Client: The target is a TRASH domain-containing protein from Archaea.
Target sequence: MKRNYDGCALCDATWGDYWREVEGERMFFCCSICADAFENMVKRVKKETGWGKIDSISIEGNYSRGRDCVATNGKEKVEFFFRHEDGIITEFRVKNQGTKPVP
Starting binder sequence: GNSIREEMRGLIAIAEEEMRKAFKEMRRQGKPQDSREMRRALERKHILRDELQDIADDYEGRPEQVEDFLEKFEELMRVIRRMVQ

Predicted starting complex, target first:
Amino acid sequence: MKRNYDGCALCDATWGDYWREVEGERMFFCCSICADAFENMVKRVKKETGWGKIDSISIEGNYSRGRDCVATNGKEKVEFFFRHEDGIITEFRVKNQGTKPVP
Amino acid sequence: GNSIREEMRGLIAIAEEEMRKAFKEMRRQGKPQDSREMRRALERKHILRDELQDIADDYEGRPEQVEDFLEKFEELMRVIRRMVQ
């Protein structure tokens, strides 16, 4: 699964040393809270879309304001917003879903 | 640029380096990340990091913005120190 950050998969931080397998891929997180939040967000995207796999996720925003995201599965994309507290999703809204635009 | 905004970003970089040192020390100590106390500290640091970055990004030259930044910076440093106690 491709992400838009080189550091922590959720918050882009380069500190920490927390690794977790998410969807069969070993991913780096700065801490366990980000790992929990990311894993729960992925599960929620799959539940809301019915997708069996996610190819990429781009993440904007921060913990306090929430995250504006775009996920793709190669054919479709979903735009969504989520917020979490202690890794537990507290807000999740699909903003747009449709066929991935051809360049 | 604005030299105060540059100083704010410099302090954020210092806090980030202290955060890196703290996580290395937590690992050396074998300190768990799953305790309720540790997870509260980790969550508090995320909030404070966000607030400091937002203040620096939105800085308009007002003294109260500097005051707010310094208060949050000191709190972040306290949280970081507690993580390794």
Structures and outcomes here are both computed: a structure prediction model's view of the interface, not an assay, decides each verdict.
The first step is R39->Y. R39 is on the binder's helix 2, where it hydrogen-bonds to the target's S32, packs against I33, forms salt bridges with D36 and D86, and hydrogen-bonds to the backbone of D86. How is the predicted favourability of binding affected?

Consultant: It goes down, by a wide margin, so the starting design remains the incumbent. The model no longer places the complex with any confidence, so no contacts can be read for Y39. The likely reason is charge: tyrosine cannot form salt bridges with the target's two aspartates.

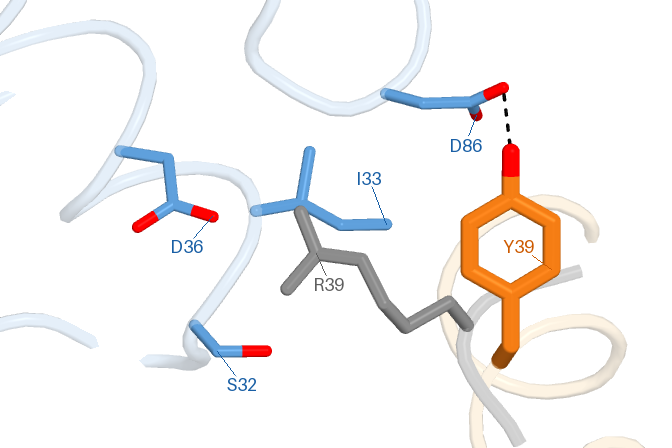
Close-up of R39->Y, with the old side chain in gray, the new one in orange and the target's S32, I33, D36 and D86 in blue. Only one of the repeated predictions is pictured each time, with dashes for its possible hydrogen bonds; the text counts only contacts that most of the models share.

Client: The same position again, now R39->M. This gives up the same contacts with S32, I33, D36 and D86 for a flexible, uncharged side chain. How would you characterise the predicted binding outcome?

Consultant: Impaired binding, again by a large margin, and the incumbent stays. Here too the predicted pose is unreliable, so M39 has no trustworthy contacts to describe. Methionine is hydrophobic and has no charge to offer D36 and D86, which probably explains much of the drop.

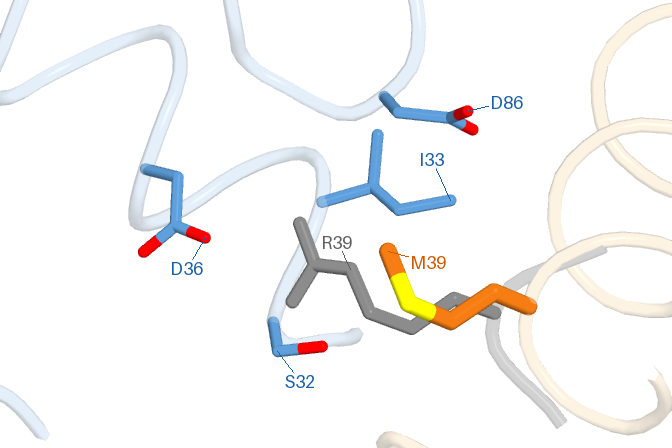
Close-up of R39->M with the target's S32, I33, D36 and D86.

Client: R39->K keeps the positive charge at this position on helix 2. The arginine being replaced reaches S32, I33, D36 and D86. What is your best estimate: does the mutation strengthen, weaken or preserve binding?

Consultant: It weakens binding, by this estimate, and severely; the incumbent is unchanged. K39 still packs against the target's D86, but the other contacts are gone. Nearby, the binder's E43 loses its hydrogen bond to the backbone of D86 and now sits close to that residue with the same negative charge. A positive charge alone seems insufficient here. Lysine has fewer hydrogen-bonding groups than arginine, which may be why it cannot hold the whole cluster.

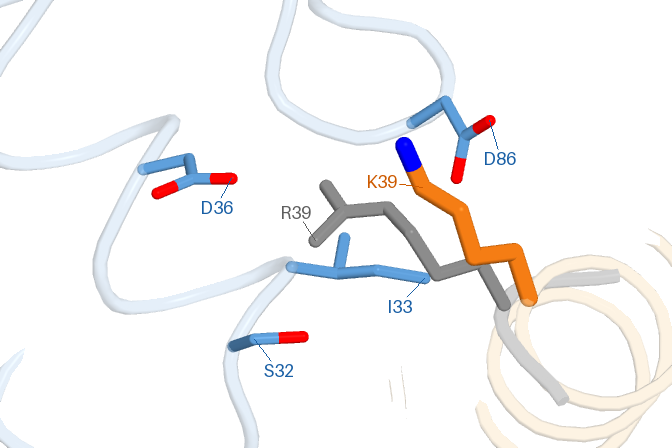
Close-up of R39->K with the target's S32, I33, D36 and D86.

Client: Now helix 1, with M19->I. M19 packs against the target's W15. My colleague thinks this variant binds more poorly than the incumbent. Is that so?

Consultant: No, it is predicted to bind more strongly, and M19->I becomes the new incumbent. I19 still packs against W15, and the binder's Q33 gains a contact with the target's C31. Isoleucine stays hydrophobic, as suits a tryptophan neighbour, and its stiffer side chain may cost less to hold in place.

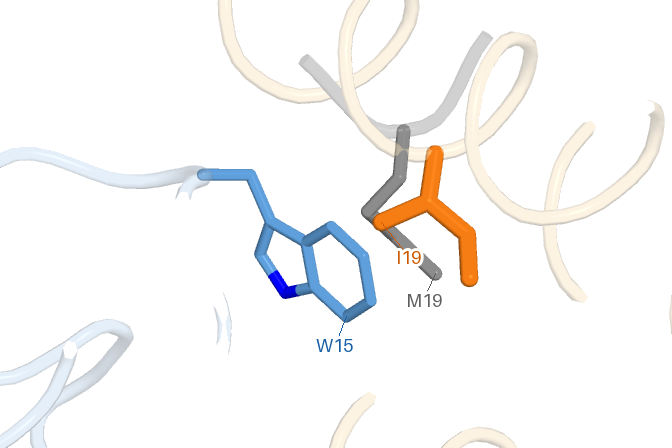
Close-up of M19->I with the target's W15.

Client: F23->T is also on helix 1. In the incumbent, F23 packs against the target's W15, G16 and C31. Does the mutation damage the predicted interface?

Consultant: Yes, binding likely suffers, and F23 is kept. T23 makes only slight contact with W15, G16 and D17. Elsewhere, Q33 loses both its packing on C31 and its hydrogen bond to the backbone of S32. Threonine is small and partly polar, so it probably leaves much of the surface that phenylalanine covers unfilled.

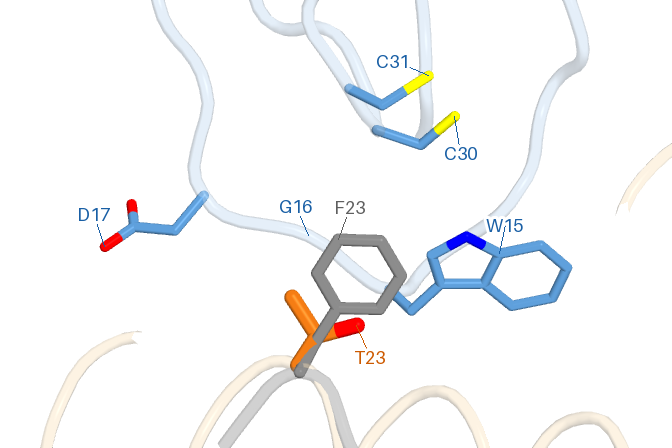
Close-up of F23->T with the target's W15, G16, D17, C30 and C31.

Client: Then Q33->M, in the loop between helices 1 and 2. Q33 packs against the target's C31 and hydrogen-bonds to the backbone of S32. Which way does the predicted favourability go?

Consultant: It goes down, so Q33 stays in the incumbent. M33 only grazes S32. Methionine's side chain cannot replace glutamine's hydrogen bond, which is the likeliest cause.

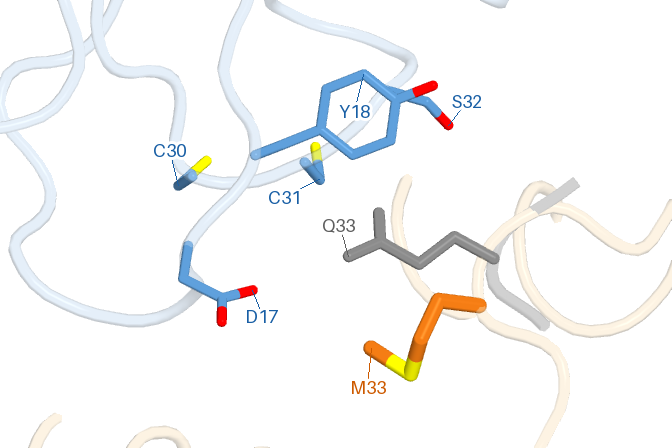
Close-up of Q33->M with the target's D17, Y18, C30, C31 and S32.

Client: K45->F is on helix 2. K45 makes only marginal contact with the target's W15. What is the predicted binding outcome?

Consultant: Improved binding, so the incumbent now carries M19->I/K45->F. F45 packs against W15, and the binder's H46 shifts from C31 to W15. Q33 loses its contacts with C31 and S32, yet the prediction still improves, so those contacts are not indispensable in this context. A large aromatic side chain probably suits an exposed tryptophan better than a lysine that hardly meets it.

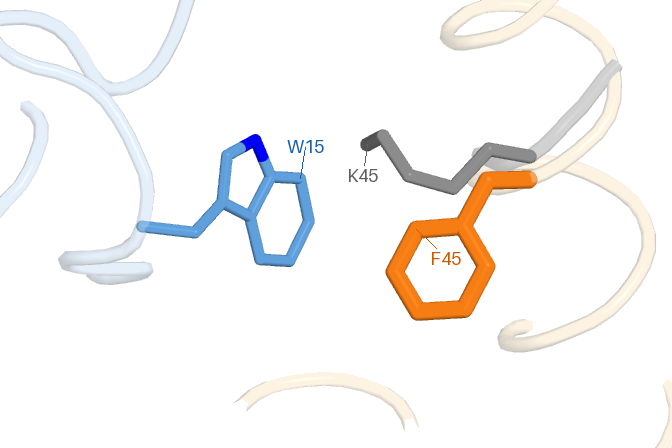
Close-up of K45->F with the target's W15.

Client: Back on helix 1, E16->R reverses a charge. E16 packs against the target's W15. Would you estimate that binding is strengthened, weakened or preserved?

Consultant: Weakened, by this estimate, and heavily; E16 is retained. R16 leaves W15 and has only a faint contact with T14, while the binder's R20 also loses its packing on W15. R16 and R20 are one helical turn apart, so repulsion between two positive charges may contribute.

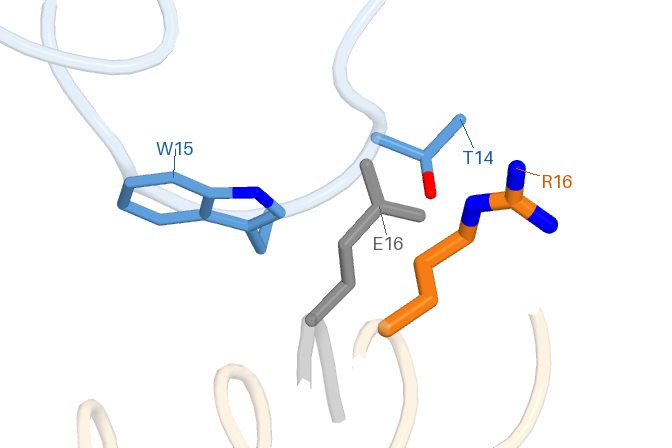
Close-up of E16->R with the target's T14 and W15.

Client: K24->R is a like-for-like change in charge on helix 1. K24 has no steady contact with the target. Is my colleague right that this variant binds more poorly than the incumbent?

Consultant: Yes, your colleague is right according to the prediction, and the drop is large. K24 stays. R24 makes no steady target contact either, but the binder's R27 loses both its packing and its salt bridge with the target's D17. D34 gains a hydrogen bond to S32. Losing the D17 contacts fits the poorer result, though nothing in the contacts shows why so mild a mutation would cause it.

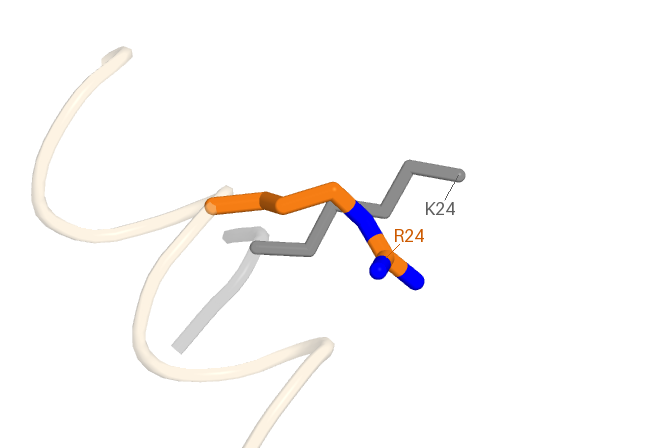
Close-up of K24->R, with the old binder laid onto the new pose; no target residue is close enough to be drawn.

Client: G61->S is in the loop between helices 2 and 3, and G61 has no steady target contact. Is the predicted interface damaged?

Consultant: Yes, binding likely suffers badly, and the incumbent keeps G61. S61 does not touch the target steadily. Further away, R27 loses its packing on D17, while H46 gains a contact with C11. Glycine is the most flexible residue, so the loop may depend on that freedom, but the contacts do not settle it.

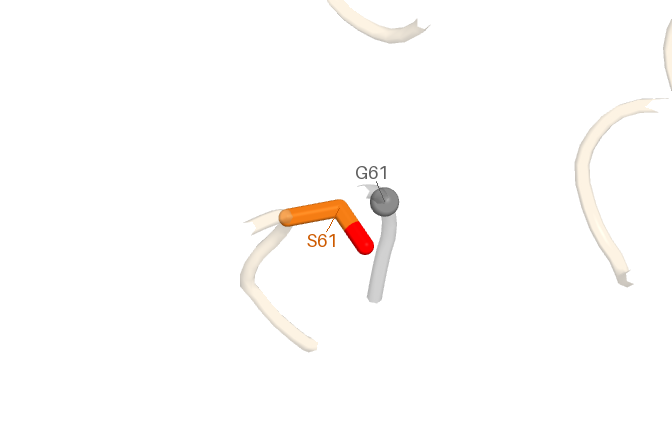
Close-up of G61->S, with the old binder laid onto the new pose; no target residue is close enough to be drawn.

Client: I12->L exchanges two hydrophobic residues of equal size on helix 1, away from any steady target contact. What happens to the predicted favourability?

Consultant: It goes down, and I12 stays. L12 makes no steady contact, and no other contact is seen to change, so the interface offers no explanation. A subtle effect on the binder's own packing is possible, but unproven.

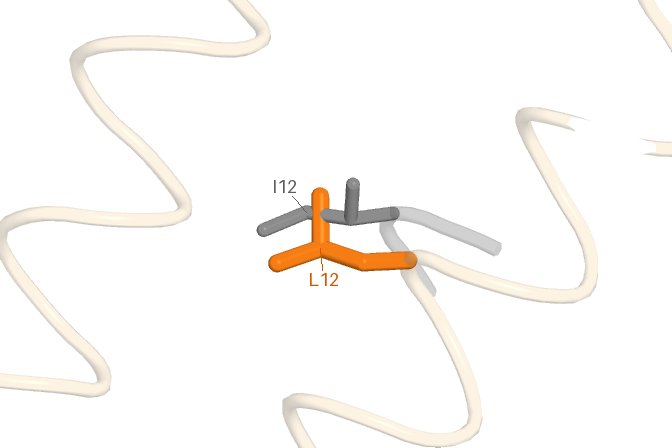
Close-up of I12->L; no target residue is close enough to be drawn.

Client: Y59->P is in the same loop as G61. Y59 also lacks a steady target contact. How does the prediction characterise binding?

Consultant: Impaired, and by a large margin, so Y59 is kept. P59 does not touch the target steadily. R27 loses its packing on D17, and H46 trades W15 for C11, while L42 gains contact with W15. Proline is rigid and lacks tyrosine's aromatic ring, so the loop may be disturbed, with indirect effects on the interface.

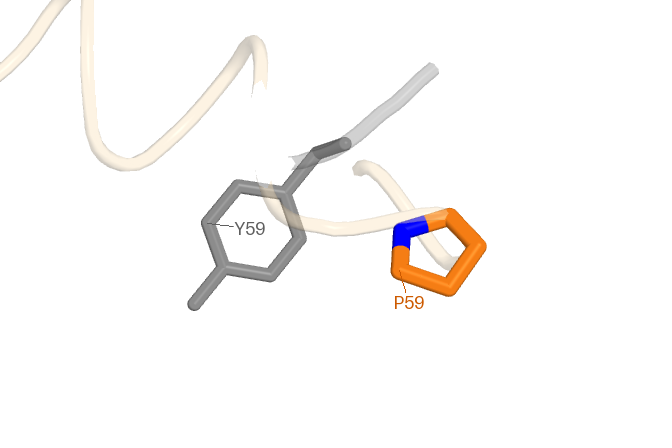
Close-up of Y59->P; no target residue is close enough to be drawn.

Client: F73->H is on helix 3, where F73 has no steady contact with the target. Does this strengthen, weaken or preserve binding, in your best estimate?

Consultant: It weakens binding, by this estimate, and the incumbent stands. H73 also stays clear of the target. The one contact change is a gain, L42 packing on W15, so the contacts do not explain the loss. Histidine is more polar than phenylalanine, which could matter if this position supports the binder's own fold.

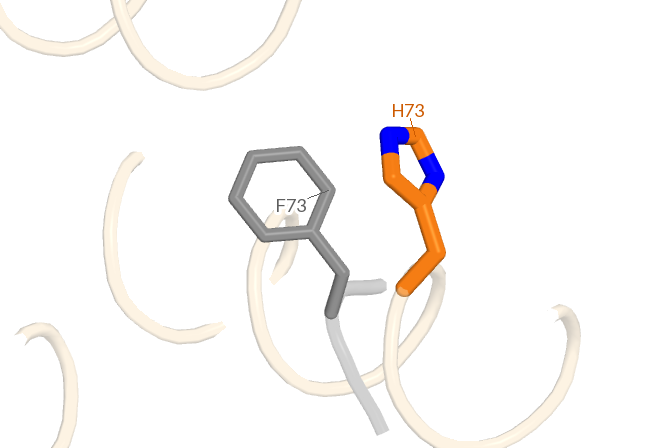
Close-up of F73->H, with the old binder laid onto the new pose; no target residue is close enough to be drawn.

Client: R20->V is on helix 1. In the incumbent, R20 packs against the target's W15. My colleague expects poorer binding than the incumbent. Do you agree?

Consultant: Yes, the prediction agrees with your colleague, and R20 remains. V20 still packs against W15, so the listed contact survives and does not account for the loss. Valine is shorter and uncharged, so the arginine's reach or charge may matter here.

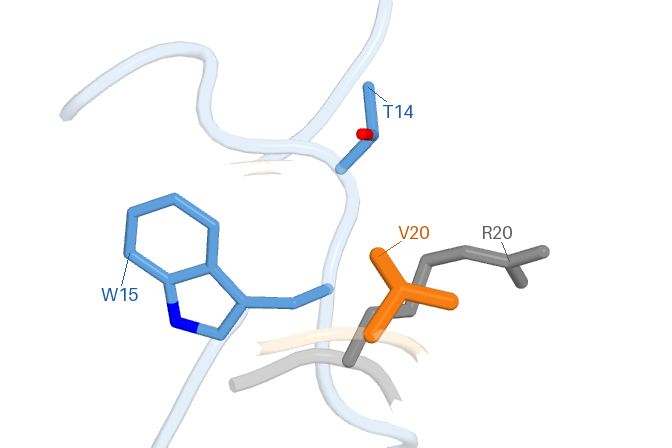
Close-up of R20->V with the target's T14 and W15.

Client: F23->H returns to the phenylalanine on helix 1, which now packs against the target's W15 and G16. Histidine keeps an aromatic ring. Is the interface likely damaged?

Consultant: Yes, binding likely suffers, and greatly; F23 stays. H23 packs against Y18 instead of W15 and G16. R27 loses its packing on D17, E43 its hydrogen bond to the backbone of D86, and H46 its contact with W15. New hydrogen bonds from D34 to S32 and from Q53 to N62 do not compensate. Histidine is smaller and more polar, so an aromatic ring alone seems not to be enough.

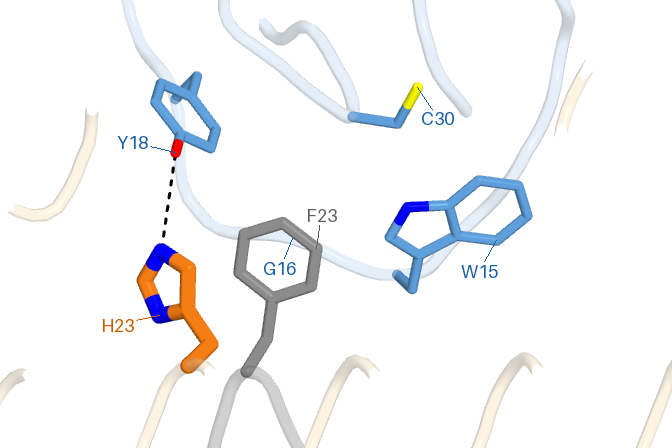
Close-up of F23->H with the target's W15, G16, Y18 and C30.

Client: R27->K, also on helix 1, preserves the charge. R27 packs against the target's D17 and forms a salt bridge with it. How is the predicted favourability affected?

Consultant: It goes down, so R27 is kept. K27 retains the salt bridge but not the packing, and H46 loses its contact with W15. Arginine's larger charged group probably covers D17 better than lysine's.

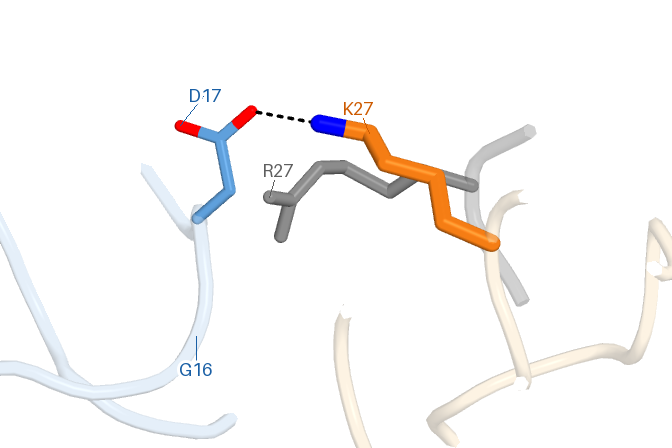
Close-up of R27->K with the target's G16 and D17.

Client: Which design is best overall, and what does this target want from a binder?

Consultant: The best is the incumbent, M19->I/K45->F, predicted to bind far better than the start.
Best binder sequence: GNSIREEMRGLIAIAEEEIRKAFKEMRRQGKPQDSREMRRALERFHILRDELQDIADDYEGRPEQVEDFLEKFEELMRVIRRMVQ

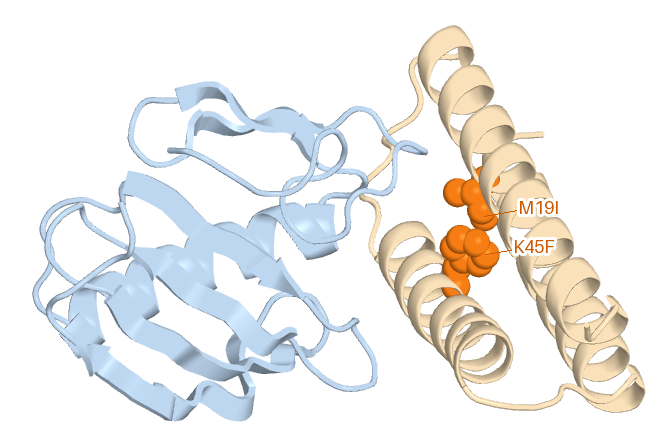
The whole final complex, with the target in pale blue, the binder in pale orange and the side chains that differ from the start as orange spheres.

The predictions favor covering the target's W15 with hydrophobic side chains: isoleucine at 19, phenylalanine at 23 and phenylalanine at 45. At 23, both threonine and histidine fare worse, so size and hydrophobic character both appear to count. E16 and R20 also pack on W15, and the replacements tried there, arginine and valine respectively, are unfavourable.

The acidic residues call for arginine. R39 serves S32, I33, D36 and D86, and tyrosine, methionine and lysine all fail badly in its place. R27 serves D17, where lysine keeps the salt bridge but still loses ground. Charge matters at both positions, but does not suffice.

E43, I47, D50 and D54 extend the predicted interface across Y63, N62, S64 and R65. None of them is varied here, so their contacts argue for keeping them without proving their worth. Q33 is better than methionine before K45->F is added; its value afterwards is untested.

Finally, avoid treating positions without target contacts as free to change. The mutations tried at I12, K24, Y59, G61 and F73 all lower predicted binding, often for reasons the contacts do not reveal.